# Designing a nanobody against a DUF3047 protein

A phenylalanine, paired with a tryptophan on a loop beside several strands, marks this site on the target, a DUF3047 domain-containing protein from Saccharospirillum. The binder is a 119-residue nanobody with binding loops CDR1, CDR2 and CDR3. All structures and binding effects here are computed, not measured.

Target sequence: MKLLTRQRVYIENERHCVTTQRMATRTCINTTLLLILAGLGSTNANTLPLDRIDNWRTHRFVGESTFSWRPEEQTLCMESNGTASARIWEADEPWRLTDTLSWQWQPTRVISEVDQRSREGDDFPGRVYVAVQHPIFFWRSRVLAYVHASDMAVNEHWPNPFTDQFHMWVVSTGDDMSWRSIERSIADDWETAFGDRPERFHAIGLMADSDNSGQSTRLCLRDLSVADTQ

Starting nanobody: EVQLVESGGGLVQAGGSLRLSCAASGFISKYDDMYWYRQAPGKQRVVVASIRFIFRPDYSNSVKGRFTISRDNAKNTVYLQMNSLKPEDTAVYYCARFLDLGGEIIIHWGQGTQVTVSS

Co-folded model of the target and the binder:
């Protein structure tokens, strides 16, 4: 699936204007019309197809967690019951590391009473993975995981206790059931985690797991998208 | 402390199939990268297949479509299903575990299993 070509939008005399590079054509609309067009035309050009989660590649670590699309709410709900599995979207054309990753999620059943930095507590109701595959030295492939933690601070991050190829990063925390909006600069986070800035990343994964603690988890997710930040 | 033991090698006619197993003793994480390598007589050991963390399994061009790597974490075992075998697949096949610890790559090798494909 190809991402759509982006247009630049700017404001002139309280109107939103669009300029195309090829023809230098300028089109202006008022703020009300732009909001209507944005609401109608912006629905899913850069959004990953959560509604087709069954077409994502399944990766099973321990048993299989449940990934259920809810059409009425336009949300994907992930559940684990002593299980660990992921759904992975692999890009035909790798994304730029400088792109912005964004989504919303709502934890509804979280991990309790474990140290989530430890091997024994490496369980999360939701992880959003960003993966970079090294084309020549395949053992240097790395994964940055954005997680919902129970009792940690936002922006705590650590190498996964099983492998340094996997880096964990808390983007939301606590047990209240509110929707949280997440927006991450992948390049900045990646450089902090691994010390380099590859040009592209190759896969996005969604994971729910509780195989280490044996607990049950539930977290719902929506509006997962990758956007050019220019 | 981790030991890898390959089995399932042997003599097979061209066009035949074999299934190699790699049983691990000691701690193997579900996140560990696992590989099959092979070494033909007088040649360098080269990668044949890999199963890495969340990435799609990968294969050398010479075996793609004929070989399948898989793992069973409950049995601590990695497999290589080899179909449509050719004489050029004759080699010692090695299981390997790659571990990145703080920037240091550690490789655990099995002892190898001989595969011989007769024409």
């Amino acid at each position: 699936m190809k991402l759509l070509t982006r247009q630049r939008v700017y404001i002139e005399n309280e109107r939103h204007c669009v300029t195309t590079q090829r023809m230098a054509t300028r089109t202006c609309i008022n703020t009300t019309l732009l909001l209507i067009l944005a609401g109608l035309g912006s629905t899913n050009a850069n959004t990953l197809p959560l509604d087709r989660i069954d077409n994502w590649r399944t990766h099973r670590f321990v048993g299989e967690s449940t990934f259920s699309w809810r059409p009425e709410e336009q949300t994907l709900c992930m559940e684990s019951n002593g299980t660990a599995s992921a759904r992975i979207w692999e890009a035909d054309e790798p994304w730029r590391l400088t792109d912005t990753l964004s989504w919303q999620w709502q934890p509804t059943r979280v991990i309790s009473e474990v140290d989530q930095r430890s091997r024994e507590g490496d369980d999360f109701p939701g992880r959003v993975y960003v993966a970079v595959q090294h084309p020549i030295f395949f053992w240097r492939s790395r994964v940055l995981a954005y997680v919902h933690a129970s009792d940690m601070a936002v922006n705590e991050h650590w190498p996964n206790p099983f492998t340094d190829q996997f880096h964990m990063w808390v983007v939301s925390t606590g047990d209240d059931m509110s929707w949280r909006s997440i927006e991450r600069s992948i390049a900045d986070d990646w450089e902090t985690a691994f010390g380099d800035r590859p040009e592209r990343f190759h896969a996005i994964g969604l994971m729910a797991d509780s195989d280490n603690s044996g607990q049950s988890t539930r977290l719902c997710l929506r509006d997962l998208s990758v956007a050019d930040t220019q | 402390e981790v030991q890898l033991v390959e089995s399932g090698g042997g003599l097979v006619q061209a066009g035949g199939s074999l299934r190699l197993s790699c049983a691990a003793s000691g701690f193997i994480s579900k996140y560990d990268d696992m590989y099959w390598y092979r070494q033909a007589p007088g040649k360098q050991r080269v990668v044949v297949a890999s199963i890495r963390f969340i990435f799609r399994p990968d294969y050398s061009n010479s075996v793609k479509g004929r070989f399948t790597i898989s793992r069973d974490n409950a049995k601590n075992t990695v497999y290589l299903q080899m179909n449509s075998l050719k004489p050029e697949d004759t080699a010692v096949y090695y299981c390997a575990r790659f571990l990145d610890l703080g920037g240091e790559i550690i490789i655990h090798w099995g002892q190898g299993t001989q595969v011989t494909v007769s024409s």

Numbering is sequential along each chain, not by an antibody scheme. Each step makes substitutions in the template, the best nanobody so far. Residues are the binder's unless assigned to the target.

1. What follows from changing Arg52 to Gln and Ile54 to Ser in CDR2, with Asp100 to Lys in CDR3? Prediction: the set is computed to be unfavorable. In the template, Arg52 hydrogen-bonds to target Phe138 and Ser141, Ile54 rests against target Ile88, Tyr129 and Val143, and Asp100 meets target Gln165. The variant cannot be placed reliably, but serine probably suits that hydrophobic patch poorly.

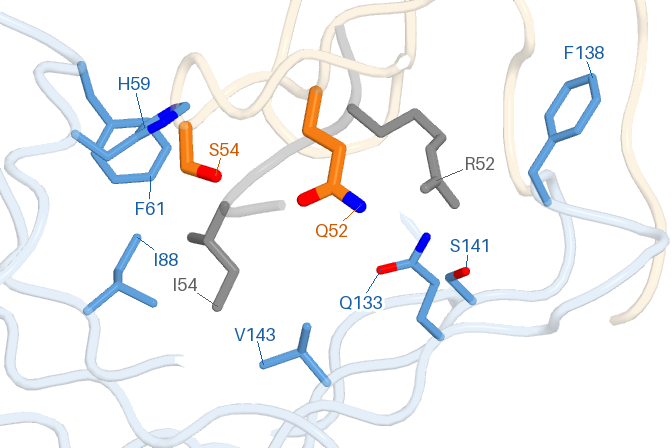
Ile54 to Ser and Arg52 to Gln, overlaid on the template's pose, with old side chains gray, new ones orange and target residues, including Ile88, Phe138 and Ser141, blue. Here and below, any dashes link polar atoms that lie close in one sampled model; only those that persist from model to model count as bonds in the text.

2. How about Arg56 to Tyr in CDR2 and Phe98 to Met in CDR3? Prediction: the pair is expected to impair binding. It removes Arg56's salt bridge to target Glu90 and the ring that meets target Trp139. Either loss could matter, and the new contacts are uncertain.

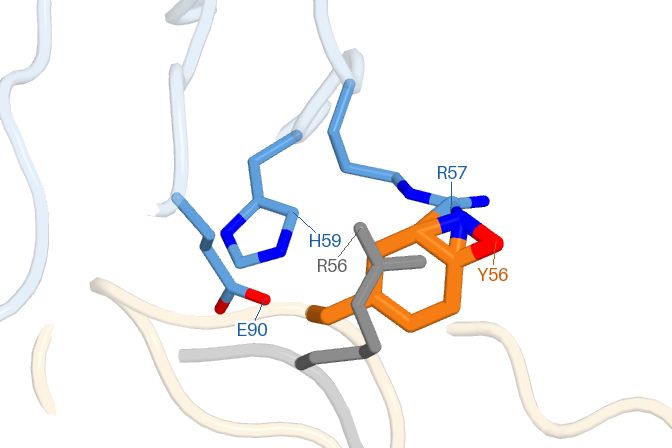
Arg56 to Tyr beside target Arg57, His59 and Glu90.

3. What if we change Lys30 to Gln in CDR1, with Asp100 to Val and Ile107 to Thr in CDR3? Prediction: modelled binding improves, and this becomes the template. In a shifted pose, Val100 keeps contact with target Gln165, reaches target Trp139 and hydrogen-bonds through its backbone to target Thr163 and Asp164. Gln30 stays against target Phe61 without lysine's salt bridge to target Asp211, while position 107 makes no lasting contact. Better seating of CDR3 plausibly outweighs the lost charge pair.

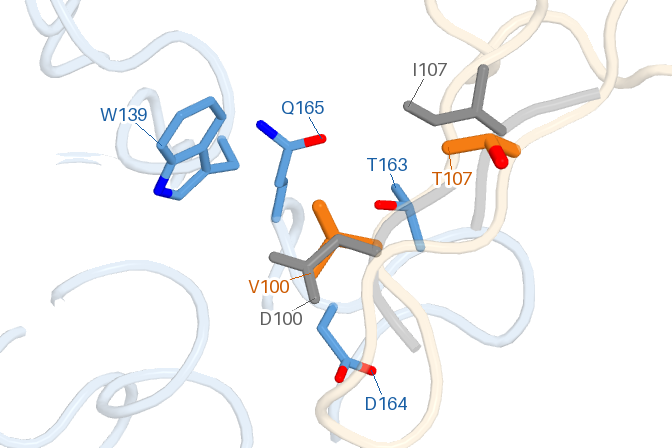
Asp100 to Val and Ile107 to Thr, with the old binder overlaid on the new pose and target Trp139, Thr163, Asp164 and Gln165 drawn.

4. What comes of Phe53 to Leu in CDR2, with Val100 to Ile and Glu104 to Leu in CDR3? Prediction: these are computed to be strongly unfavorable. Phe53 lies against target Phe166 in the template, whereas Glu104 has no regular partner. Losing the ring or crowding position 100 may be responsible, but no dependable pose emerges to tell us.

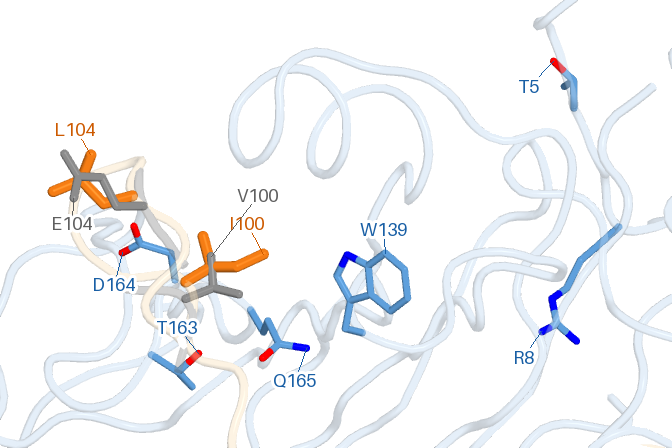
Val100 to Ile and Glu104 to Leu, with target Trp139, Asp164 and Gln165.

5. And Phe55 to Ala in CDR2, with Leu101 to Met and Gly102 to Ala in CDR3? Prediction: they are expected to impair binding. Phe55 covers target Ala131, Val132, Gln133 and Ser141, while alanine only grazes the surface. Ala102 keeps the backbone bond to target Asp164 and Met101 settles against target Phe162 and Thr163, apparently too little compensation.

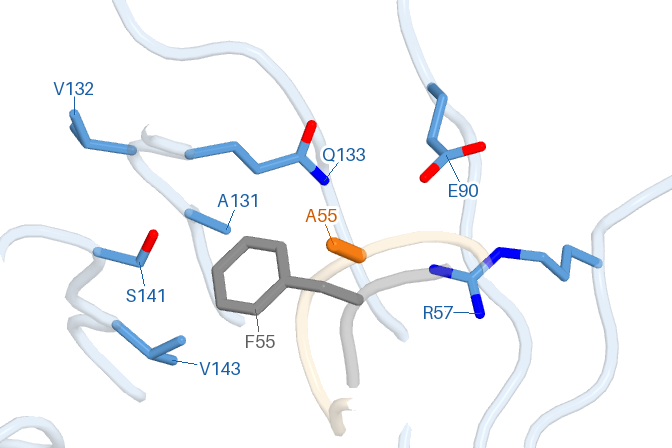
Phe55 to Ala near target Ala131, Val132, Gln133 and Ser141.

6. What do Ile54 to Ser and Phe55 to Glu do together? Prediction: modelled binding is severely impaired. The original pair covers a largely nonpolar stretch, including target Ile88, Tyr129, Ala131 and Val143. The variant's placement is unresolved, but burying a hydroxyl and a charge there would probably be costly.

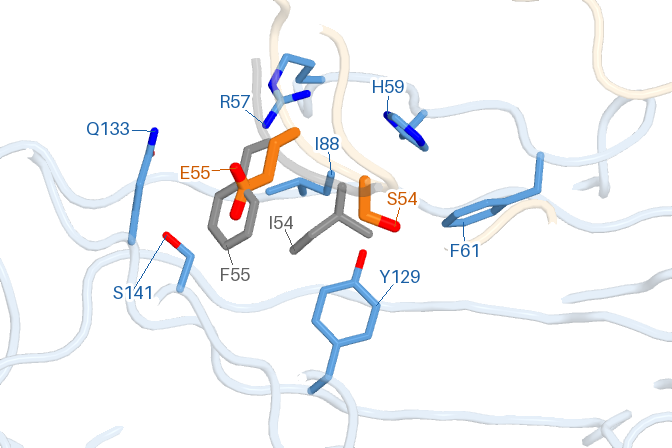
Phe55 to Glu and Ile54 to Ser, overlaid on the template's pose, near target Ile88, Tyr129 and Gln133.

7. How do Tyr35 to Leu in CDR1 and Arg52 to Leu fare? Prediction: the pair is computed to be favorable and is carried forward. Both leucines retain contact with target Phe138, though arginine's hydrogen bond to target Ser141 goes. As the pose adjusts, Asp33 bonds to target Gln165 and Phe55 reaches target Val143. Nonpolar neighbors may suit the target's aromatic loop.

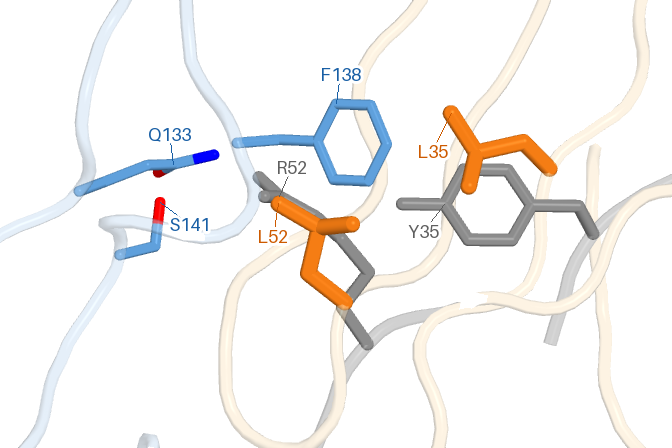
Arg52 to Leu and Tyr35 to Leu around target Phe138 and Ser141.

8. What about Gln30 to Arg, Asp33 to Asn and Leu35 to Tyr, all in CDR1? Prediction: computed binding is essentially unchanged, so the template stays. Positions 33 and 35 keep their partners. Arg30 gains salt bridges to target Asp122, Asp209 and Asp211 but approaches target Arg127; repulsion and the cost of shedding water may cancel the gain.

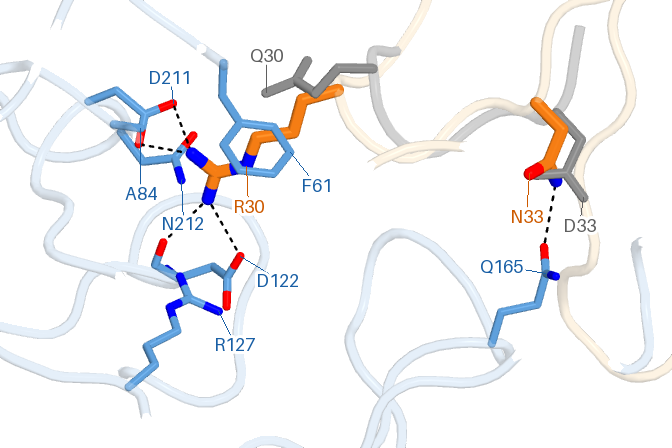
Gln30 to Arg and Asp33 to Asn, with target Asp122, Arg127, Gln165 and Asp211.

9. What if Gln30 to Arg accompanies Val100 to Gly and Leu101 to Ala? Prediction: this is expected to impair binding greatly. Arg30 pairs with target Asp211 and CDR3 still makes backbone hydrogen bonds, but valine's packing against target Trp139, Asp164 and Gln165 vanishes. Smaller side chains probably leave the loop looser and less supported.

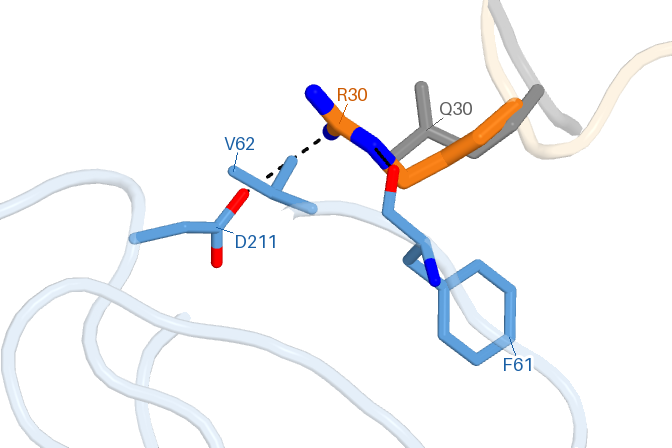
Gln30 to Arg near target Phe61 and Asp211.

10. Where do Asp33 to Asn, Asp58 to Leu in CDR2 and Ile105 to Leu in CDR3 lead? Prediction: they improve modelled binding and enter the template. Asp58 has no steady partner, whereas Leu58 lies against target Gln133 and Pro135. Asn33 preserves contacts with target Phe138 and Gln165, and Leu105 eases away from target Trp139. Gln30 also gains hydrogen bonds to target His59 and Arg60. The added nonpolar contact at 58 is a plausible contributor, though not isolated.

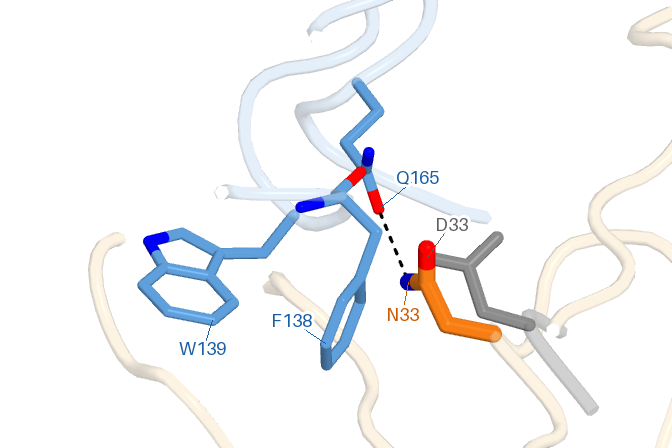
Asp33 to Asn beside target Phe138, Trp139 and Gln165.

11. What should we expect from Asn33 to Arg, Phe53 to Ser and, in CDR3, Gly103 to Arg? Prediction: the combination is computed to be highly unfavorable. Ser53 keeps the backbone bond to target His59 but loses the ring's contacts with target Phe61 and Val143. Arg33 bonds to target Phe138 instead of target Gln165, and Arg103 retains the backbone bond to target Asp164. Lost aromatic packing seems a likely cause.

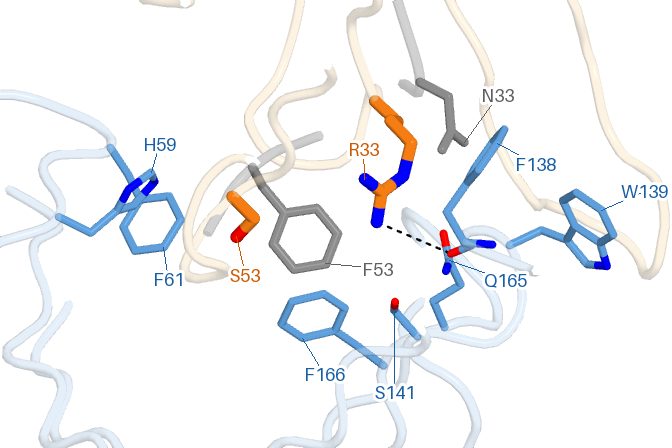
Phe53 to Ser and Asn33 to Arg, with target Phe61, Phe138 and Phe166.

12. How does the template respond to Asn33 to Asp and Leu58 to Thr? Prediction: computed binding is impaired. Asp33 lacks the hydrogen bond to target Gln165, while Thr58 leaves target Pro135 and only brushes target Gln133. Aspartate can make that bond, as in step 7, so reduced packing at 58 may be the better explanation.

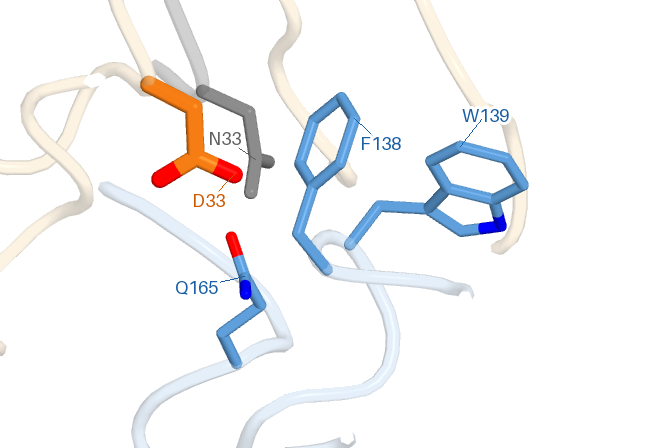
Asn33 to Asp beside target Phe138, Trp139 and Gln165.

13. What happens with Tyr31 to Ile in CDR1 and Val100 to Ser? Prediction: the two are computed to be unfavorable. Ile31 still meets target Phe162 and Thr163 but misses target Phe166. Ser100 adds a hydrogen bond to target Asp164 while losing target Trp139. The polar gain apparently cannot replace contact with those rings.

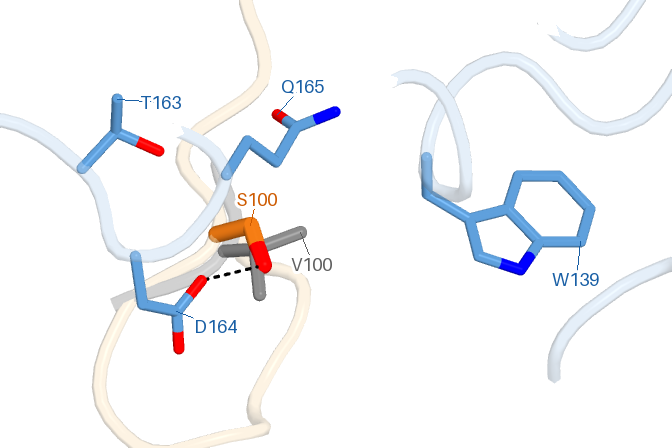
Val100 to Ser among target Trp139, Thr163, Asp164 and Gln165.

14. And Leu58 to Trp with Gly102 to Asn? Prediction: these are expected to impair binding. Trp58 keeps target Pro135 but trades target Gln133 for target Phe138, and Asn102 preserves the backbone bond to target Asp164. Ile54 and Phe55 lose target Val143 and Arg142 respectively, suggesting that extra bulk disturbs CDR2.

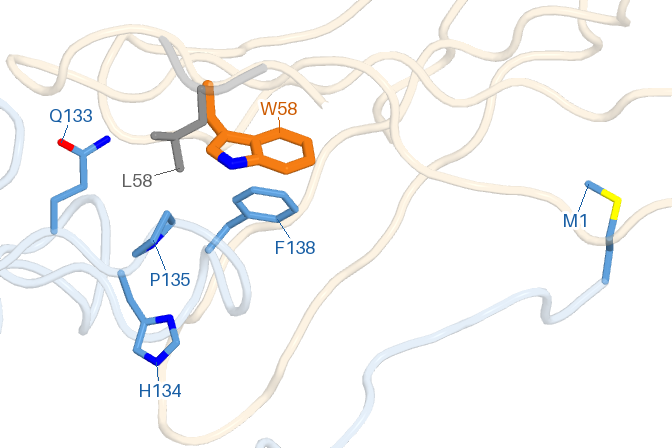
Leu58 to Trp near target Gln133, Pro135 and Phe138.

15. What is the effect of Arg56 to Asp and Leu105 to Tyr? Prediction: the exchange is computed to be unfavorable. Arg56 pairs with target Glu90 while sitting near target Arg57; aspartate swaps the attraction and repulsion and loses the packing against both. Tyr105 gives up a faint contact with target Trp139. Arginine's length may therefore matter alongside its charge.

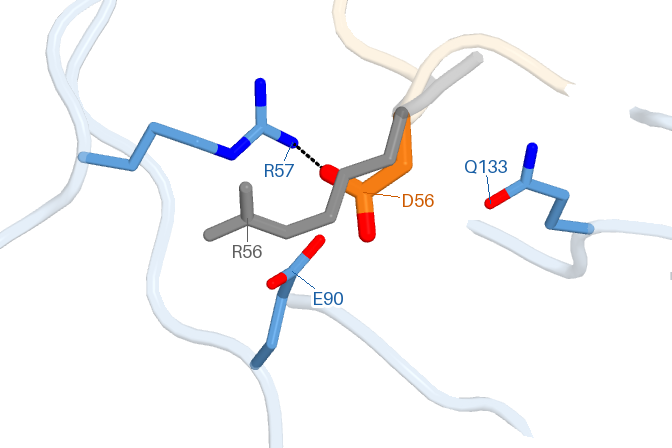
Arg56 to Asp with target Arg57, Glu90 and Gln133.

16. How do Gln30 to Arg, Val100 to Thr and Leu101 to Ala combine? Prediction: modelled binding is sharply impaired. Arg30 exchanges hydrogen bonds to target His59 and Arg60 for the salt bridges seen in step 8. Thr100 loses target Trp139 and Gln165, and Ala101 loses target Thr163. Since step 8 is neutral with Arg30, suspicion falls on CDR3.

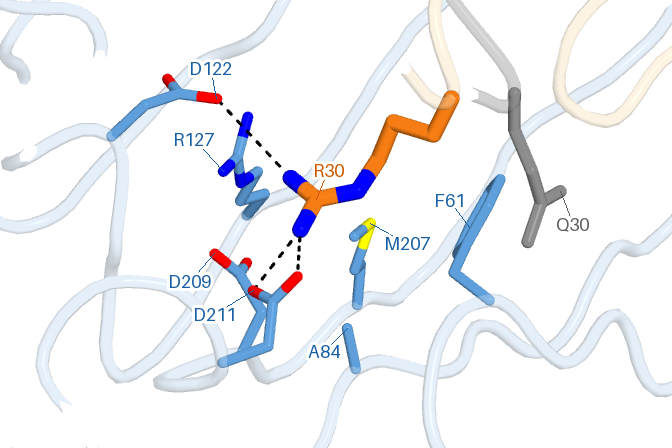
Gln30 to Arg, with the old binder overlaid on the new pose, near target Asp122, Arg127, Asp209 and Asp211.

The best design is the template from step 10, predicted to bind far better than the start, with a confidently modelled interface. Steps 3, 7 and 10 supply its Gln30, Asn33, Leu35, Leu52, Leu58, Val100, Leu105 and Thr107.

Final nanobody: EVQLVESGGGLVQAGGSLRLSCAASGFISQYDNMLWYRQAPGKQRVVVASILFIFRPLYSNSVKGRFTISRDNAKNTVYLQMNSLKPEDTAVYYCARFLVLGGELITHWGQGTQVTVSS

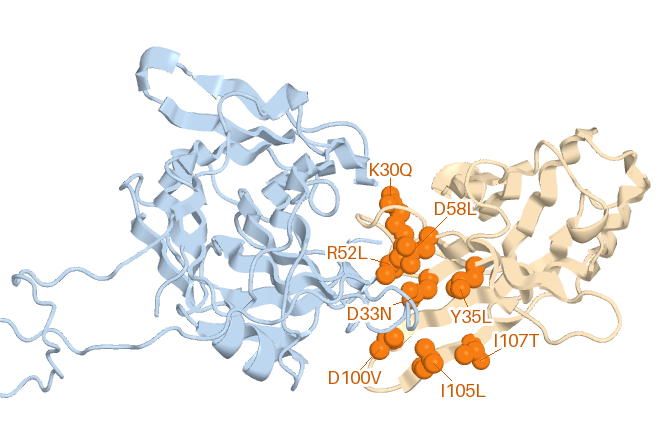
The final complex, with the target pale blue, the binder pale orange and side chains that differ from the start as orange spheres.

So what does this target want? Every step combines substitutions, so individual preferences are inferences. The predictions favor a hydrophobic center in CDR2: an aromatic Phe53 against target Phe61 and Phe166, a branched Ile54 against target Ile88, Tyr129 and Val143, and a broad Phe55 across target Ala131 to Gln133. Beside these, they favor a long, positive Arg56 toward target Glu90 and a medium-sized nonpolar residue at 58 against target Pro135.

In CDR1, they favor an aromatic Tyr31, neutral hydrogen-bonding side chains at 30 and 33, and nonpolar contact from 35 to target Phe138. In CDR3, they favor a compact Val100 against target Trp139, with the loop's backbone bonded to target Thr163 and Asp164. They argue against small or polar residues at 53 to 55, trimming 100 and 101, excess bulk at 58, and giving up packing for extra salt bridges.